# Reading side-chain swaps in an antibody against H/ACA ribonucleoprotein complex subunit 2

The target is H/ACA ribonucleoprotein complex subunit 2: MGKDKEEPTSVPQKLCPIAKPLADEKLKKKVLKLTKKAAKKKQVKRGVKEVVKALRKNTKGVCIIAGDISPIDVITPIPVMCEDRDVPYVYVNSKEELGAAGQTKRPTSCMLLLPKPLKGPSEEDAEYTEAYEDVFKKVKAVQYSG

The starting antibody Fv, with its heavy chain (HC) and light chain (LC) each numbered sequentially: VH: QVQLQESGPGLVKPSETLSLTCTVSGFTKHHASRHWVRQAPGKGLEWLGVIPYDGDTDYNTPFTSRLTISVDTSKNQFSLKLSSVTAADTAVYYCARKDGRGREHWGQGTLVTVSS VL: EIVLTQSPDFQSVTPKEKVTITCRASQSVKLWLHWYQQKPDQSPKLLIKHADELQSGIPSRFSGSGSGTDFTLTINSLEAEDAATYYCQQNDGSSRTFGQGTKLEIK

All structures and outcomes here come from computational prediction, and none is measured.

## 1. LC D92Y

LC Asp92, in CDR-L3, makes a backbone hydrogen bond to Asn58 in a target loop. What would you expect from a tyrosine here?

Prediction: Much stronger binding, probably.

LC Tyr92 trades that bond for packing against target Lys60. Elsewhere, LC Lys30 gains a salt bridge to target Glu124 and LC Leu31 meets Glu133, while LC Arg96 loses its bridge to Asp84. The ring likely offers a broad surface for the hydrocarbon stretch of the target lysine. This variant becomes the current lead.

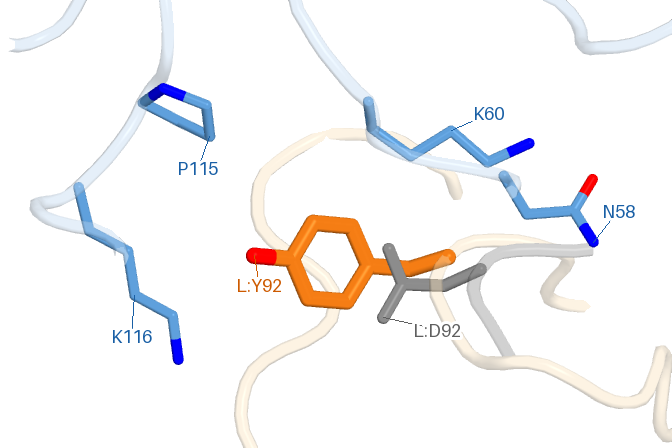
LC D92Y, with the old side chain in gray, the new one in orange, and target Asn58, Lys60, Pro115 and Lys116 in blue. Here and below, any dashes link polar atoms that lie close in one sampled model; some don't hold up in repeat predictions, and the text doesn't count them.

## 2. LC L31K

LC Leu31, in CDR-L1, rests against Glu133 and Phe136 on a target helix. Is binding better with lysine, or not?

Prediction: Not better. It is far worse.

LC Lys31 still touches target Phe136, but loses Glu133 despite their opposite charges. New HC contacts with target Glu83 and Asp84 do not compensate. A charged group is probably costly beside the phenylalanine ring, where leucine provides a nonpolar fit.

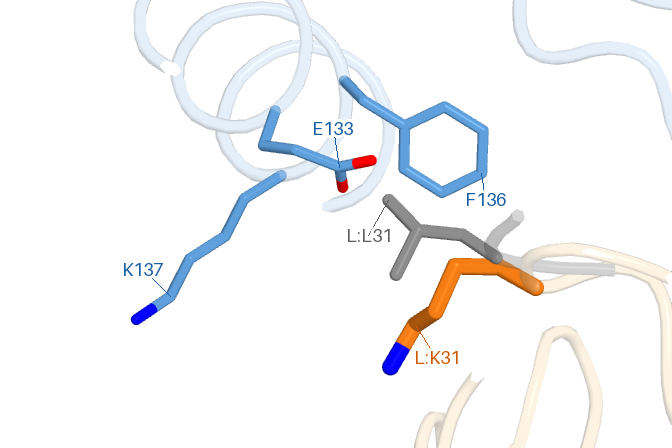
LC L31K beside target Glu133, Phe136 and Lys137.

## 3. HC K98Q

HC Lys98, in CDR-H3, forms a salt bridge with target Asp86 and a hydrogen bond to the backbone of Glu83. What is the consequence for binding of a swap to glutamine?

Prediction: None.

HC Gln98 hydrogen bonds to target Asp86 instead, and LC His34 stops packing against that residue. A neutral donor seems to serve about as well as a positive charge here. The current lead keeps lysine.

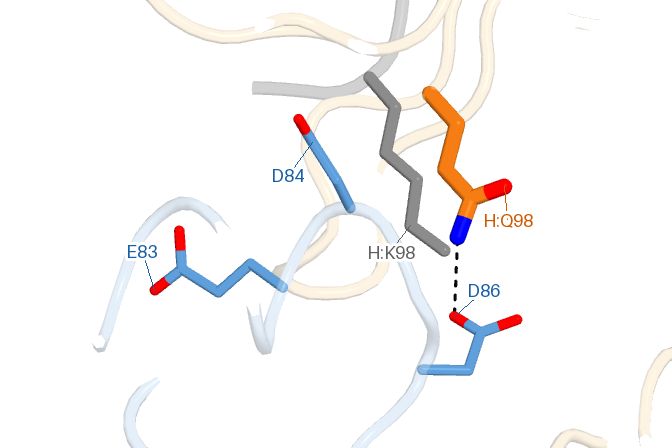
HC K98Q with target Glu83, Asp84 and Asp86.

## 4. HC R101W

HC Arg101, also in CDR-H3, only grazes target Glu83 and Tyr144. Is affinity lower or higher with tryptophan?

Prediction: Neither; essentially the same.

HC Trp101 merely brushes target Glu83, although CDR-H2 picks up contacts with Asp84 and Arg85. A large ring presumably adds little unless it settles against a surface. The swap is not carried forward.

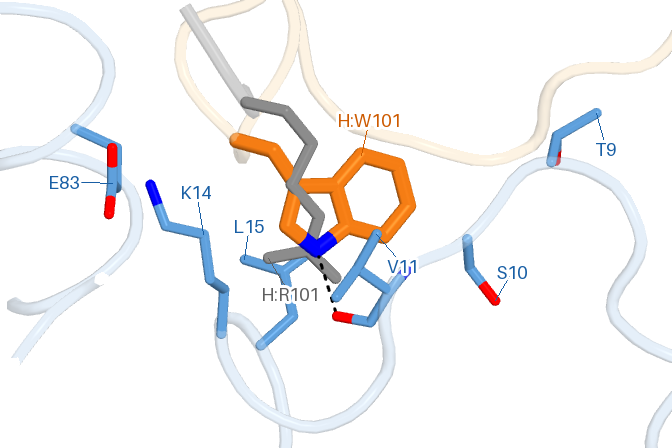
HC R101W with target Glu83 and the N-terminal residues Thr9, Ser10, Val11, Lys14 and Leu15.

## 5. LC S56L

LC Ser56, in CDR-L2, has no consistent partner on the target. What does leucine do to the strength of the complex?

Prediction: Nothing notable.

LC Leu56 just reaches target Tyr144, and HC Ser33 adds a backbone hydrogen bond to Asp84. The position probably lies too near the rim for leucine to bury much surface, and serine stays.

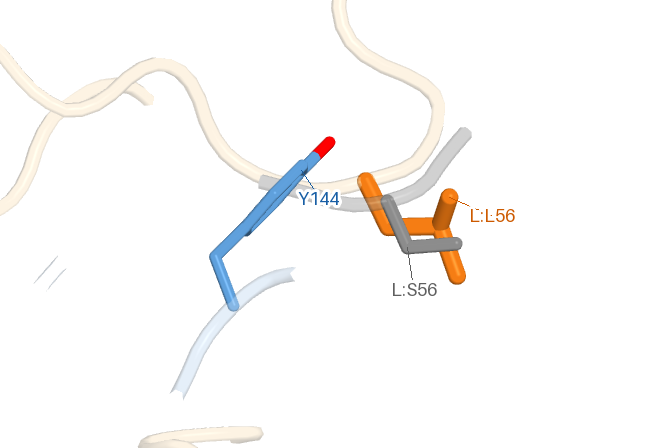
LC S56L near target Tyr144.

## 6. LC W32Q

LC Trp32, in CDR-L1, lies against target Lys60, Gly61, Asp86 and Phe136, and hydrogen bonds to the Asp86 backbone. Is the glutamine variant an improvement over the current lead?

Prediction: No, it is a large step backward.

The variant cannot be placed reliably on the target, so its contacts are unknown. Tryptophan likely anchors the interface by spanning target loops and a helix. Glutamine can donate a hydrogen bond but cannot supply that wide, flat face.

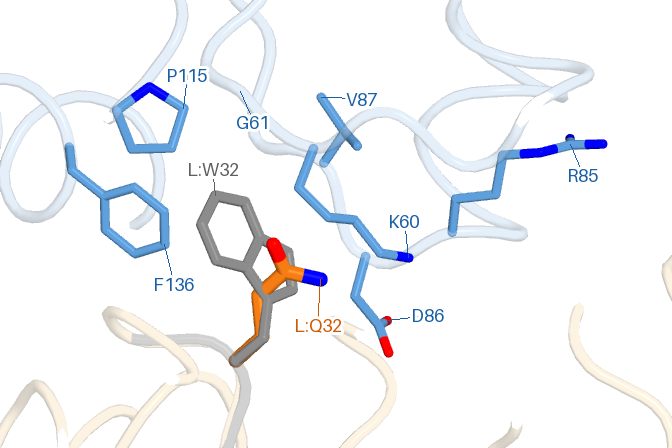
LC W32Q laid onto the earlier design's pose, among target Lys60, Gly61, Asp86 and Phe136.

## 7. HC P52I

HC Pro52, in CDR-H2, lightly touches target Asp84 and Arg85. What would you expect if isoleucine takes its place?

Prediction: Weaker binding, likely.

HC Ile52 meets target Met81, and the antibody sits differently. HC His31 moves from target Val80 to Thr76, and HC Asp58 gains a salt bridge to Arg85, while LC Lys30 loses Pro115 and Glu124. Proline's rigidity may hold the loop in a shape that suits the wider interface.

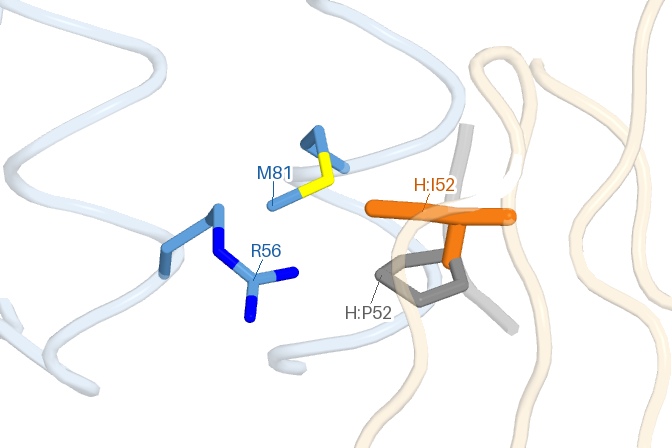
HC P52I near target Arg56 and Met81, with the old binder laid onto the new pose.

## 8. LC N91D

LC Asn91, in CDR-L3, touches and hydrogen bonds to target Asp86, and makes a backbone hydrogen bond to Lys60. Is binding better with aspartate, or not?

Prediction: Better, yes.

LC Asp91 keeps the backbone bond and the packing, but loses the hydrogen bond to target Asp86 and puts a like charge beside it. Those local contacts do not explain the gain. Adjustments elsewhere may: LC His50 switches its hydrogen bond from the backbone of target Asp86 to its side chain, LC Glu53 forms a salt bridge with Lys140, and HC Pro52 settles against Asp84. This variant, LC N91D+D92Y, becomes the current lead.

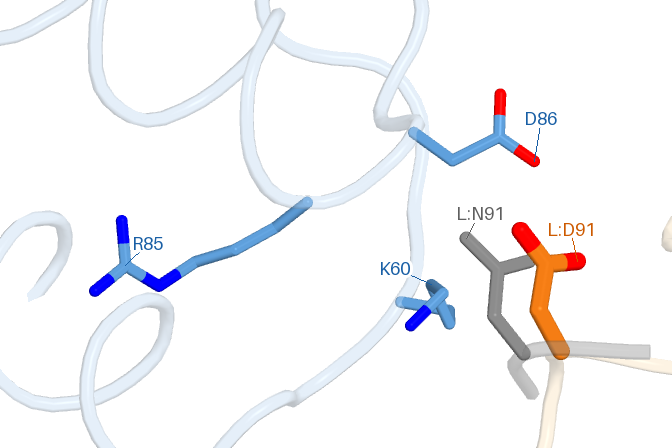
LC N91D with target Lys60, Arg85 and Asp86.

## 9. LC Y92D

In the current lead, LC Tyr92 leans on target Lys60 and Pro115. Which verdict describes the effect on binding of returning to aspartate?

Prediction: Decline.

LC Asp92 forms a salt bridge with target Lys116, and CDR-L1 gains hydrogen bonds. However, the ring's packing is gone, and LC Trp32 and Asp91 no longer press against target Asp86. Covering this patch seems to matter more than pairing with its charge.

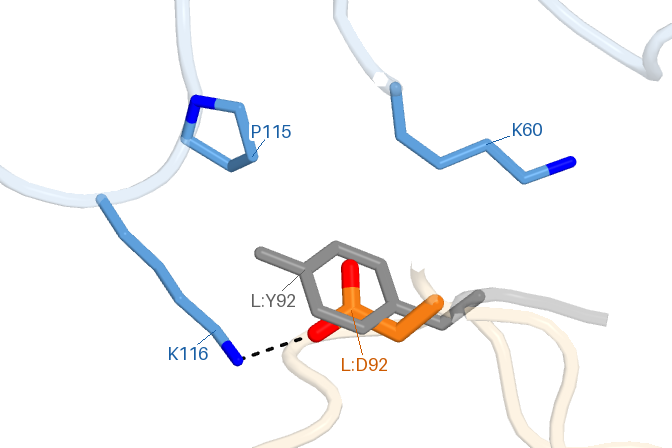
LC Y92D beside target Lys60, Pro115 and Lys116.

## 10. LC Y92K

The same LC Tyr92, lying against target Lys60 and Pro115, now becomes lysine. Is affinity lower or higher?

Prediction: Much lower.

LC Lys92 retains contact with target Lys60 but loses Pro115. New contacts with target Gln143 and Tyr144 elsewhere do not make up for it. The swap removes the ring and also brings a positive charge near target Lys60 and Lys116, which may be why it fares worse than aspartate. Tyrosine stays.

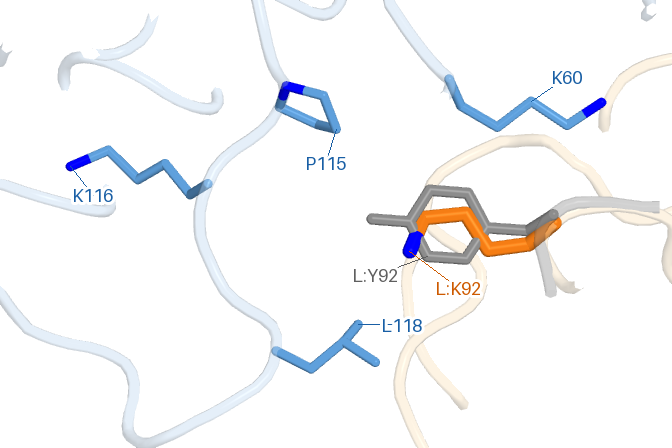
LC Y92K with target Lys60, Pro115, Lys116 and Leu118.

## 11. HC Y53G

HC Tyr53, in CDR-H2, sits against target Val80 and makes a backbone hydrogen bond to Asp84. What does glycine do to the strength of the complex?

Prediction: Nothing much.

HC Gly53 loses the contact with target Val80 but keeps the backbone bond, and HC His31 gains a hydrogen bond to Asp84. Either this ring contributes little, or the new bond may offset its loss. The current lead is unchanged.

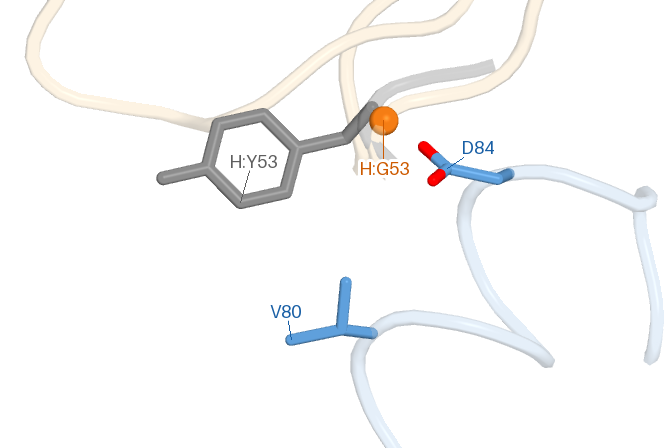
HC Y53G next to target Val80 and Asp84.

## 12. LC H34K

LC His34, in CDR-L1, hydrogen bonds to target Asp86. Does the lysine variant improve on the current lead?

Prediction: No, it is a long step backward.

LC Lys34 does form a salt bridge with target Asp86, but its neighbors change. LC His50 reverts to bonding with that residue's backbone, LC Asp91 stops packing against it, and HC Pro52 loosens from target Asp84. The longer, charged side chain probably disturbs an arrangement that compact histidine fits.

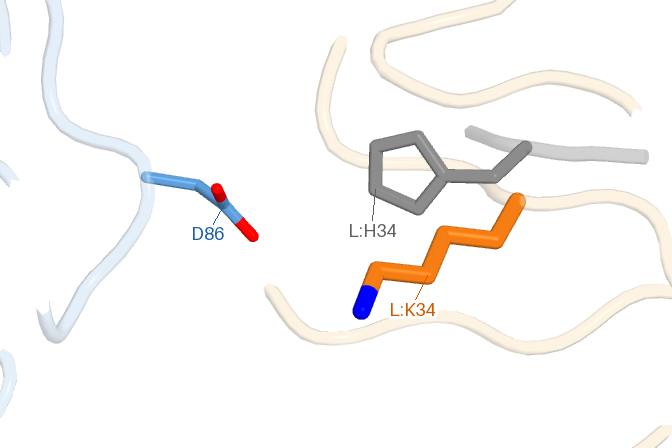
LC H34K with target Asp86.

## 13. LC H34I

LC His34, with its hydrogen bond to target Asp86, is now swapped for isoleucine. What would you expect?

Prediction: Much weaker binding, likely.

LC Ile34 makes no lasting contact with the target. LC Trp32 and Asp91 lose their packing against target Asp86, as does HC Pro52 against Asp84. Together with the lysine result, this suggests that the position needs both a polar group and a suitable shape. Histidine is retained.

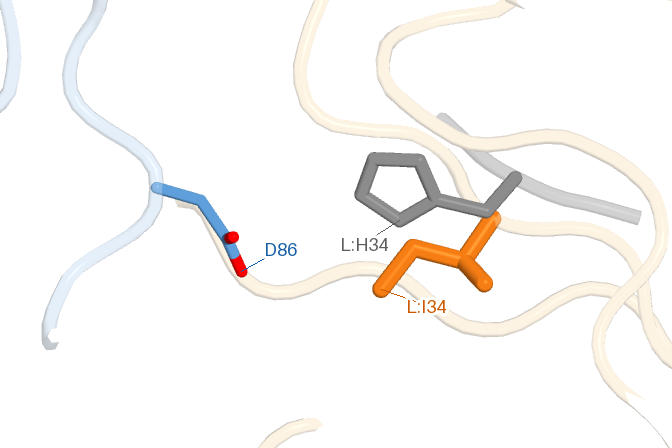
LC H34I with target Asp86.

## 14. LC K30F

LC Lys30, in CDR-L1, touches target Pro115 and forms a salt bridge with Glu124. Is binding better with phenylalanine, or not?

Prediction: Yes, better.

LC Phe30 gives up the salt bridge and lies against both Pro115 and Lys116 in the target loop, while HC Ser33 gains contact with Asp84. Aromatic rings pack well against proline, and removing a positive charge near target Lys116 may also help. The swap joins the current lead.

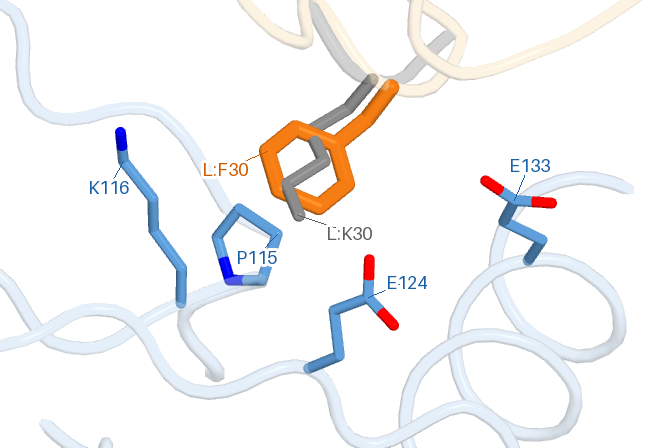
LC K30F with target Pro115, Lys116, Glu124 and Glu133.

## What this target wants from a binder

The best design overall is LC K30F+N91D+D92Y. Its interface is modelled with confidence, and it is predicted to bind far better than the start.

Its sequence: VH: QVQLQESGPGLVKPSETLSLTCTVSGFTKHHASRHWVRQAPGKGLEWLGVIPYDGDTDYNTPFTSRLTISVDTSKNQFSLKLSSVTAADTAVYYCARKDGRGREHWGQGTLVTVSS VL: EIVLTQSPDFQSVTPKEKVTITCRASQSVFLWLHWYQQKPDQSPKLLIKHADELQSGIPSRFSGSGSGTDFTLTINSLEAEDAATYYCQQDYGSSRTFGQGTKLEIK

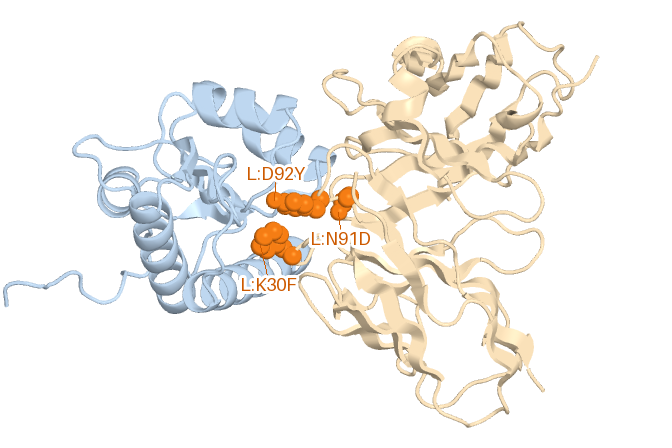
The final complex, with the target in pale blue, the binder in pale orange and the side chains of LC K30F+N91D+D92Y as orange spheres.

The predictions favor a closely fitted LC core around target Asp86, with the broad ring of LC Trp32 and the compact hydrogen-bonding side chain of LC His34. They also prefer aspartate to asparagine at LC 91, though the reason is unclear. Beside this core, they favor nonpolar LC Leu31 against target Phe136, and aromatic rings at LC 30 and 92 over the patch formed by target Lys60, Pro115 and Lys116.

On the HC, proline is preferred to isoleucine at position 52, perhaps because it preserves the pose. The swaps tried at HC 53, 98 and 101 and at LC 56 make little predicted difference.

The predictions argue against lysine at LC 31, 34 or 92, against giving up the ring at LC 32 or 92, and against a nonpolar replacement such as isoleucine at LC 34. At the positions tested, they tend to reward a well-packed side chain more than an added salt bridge.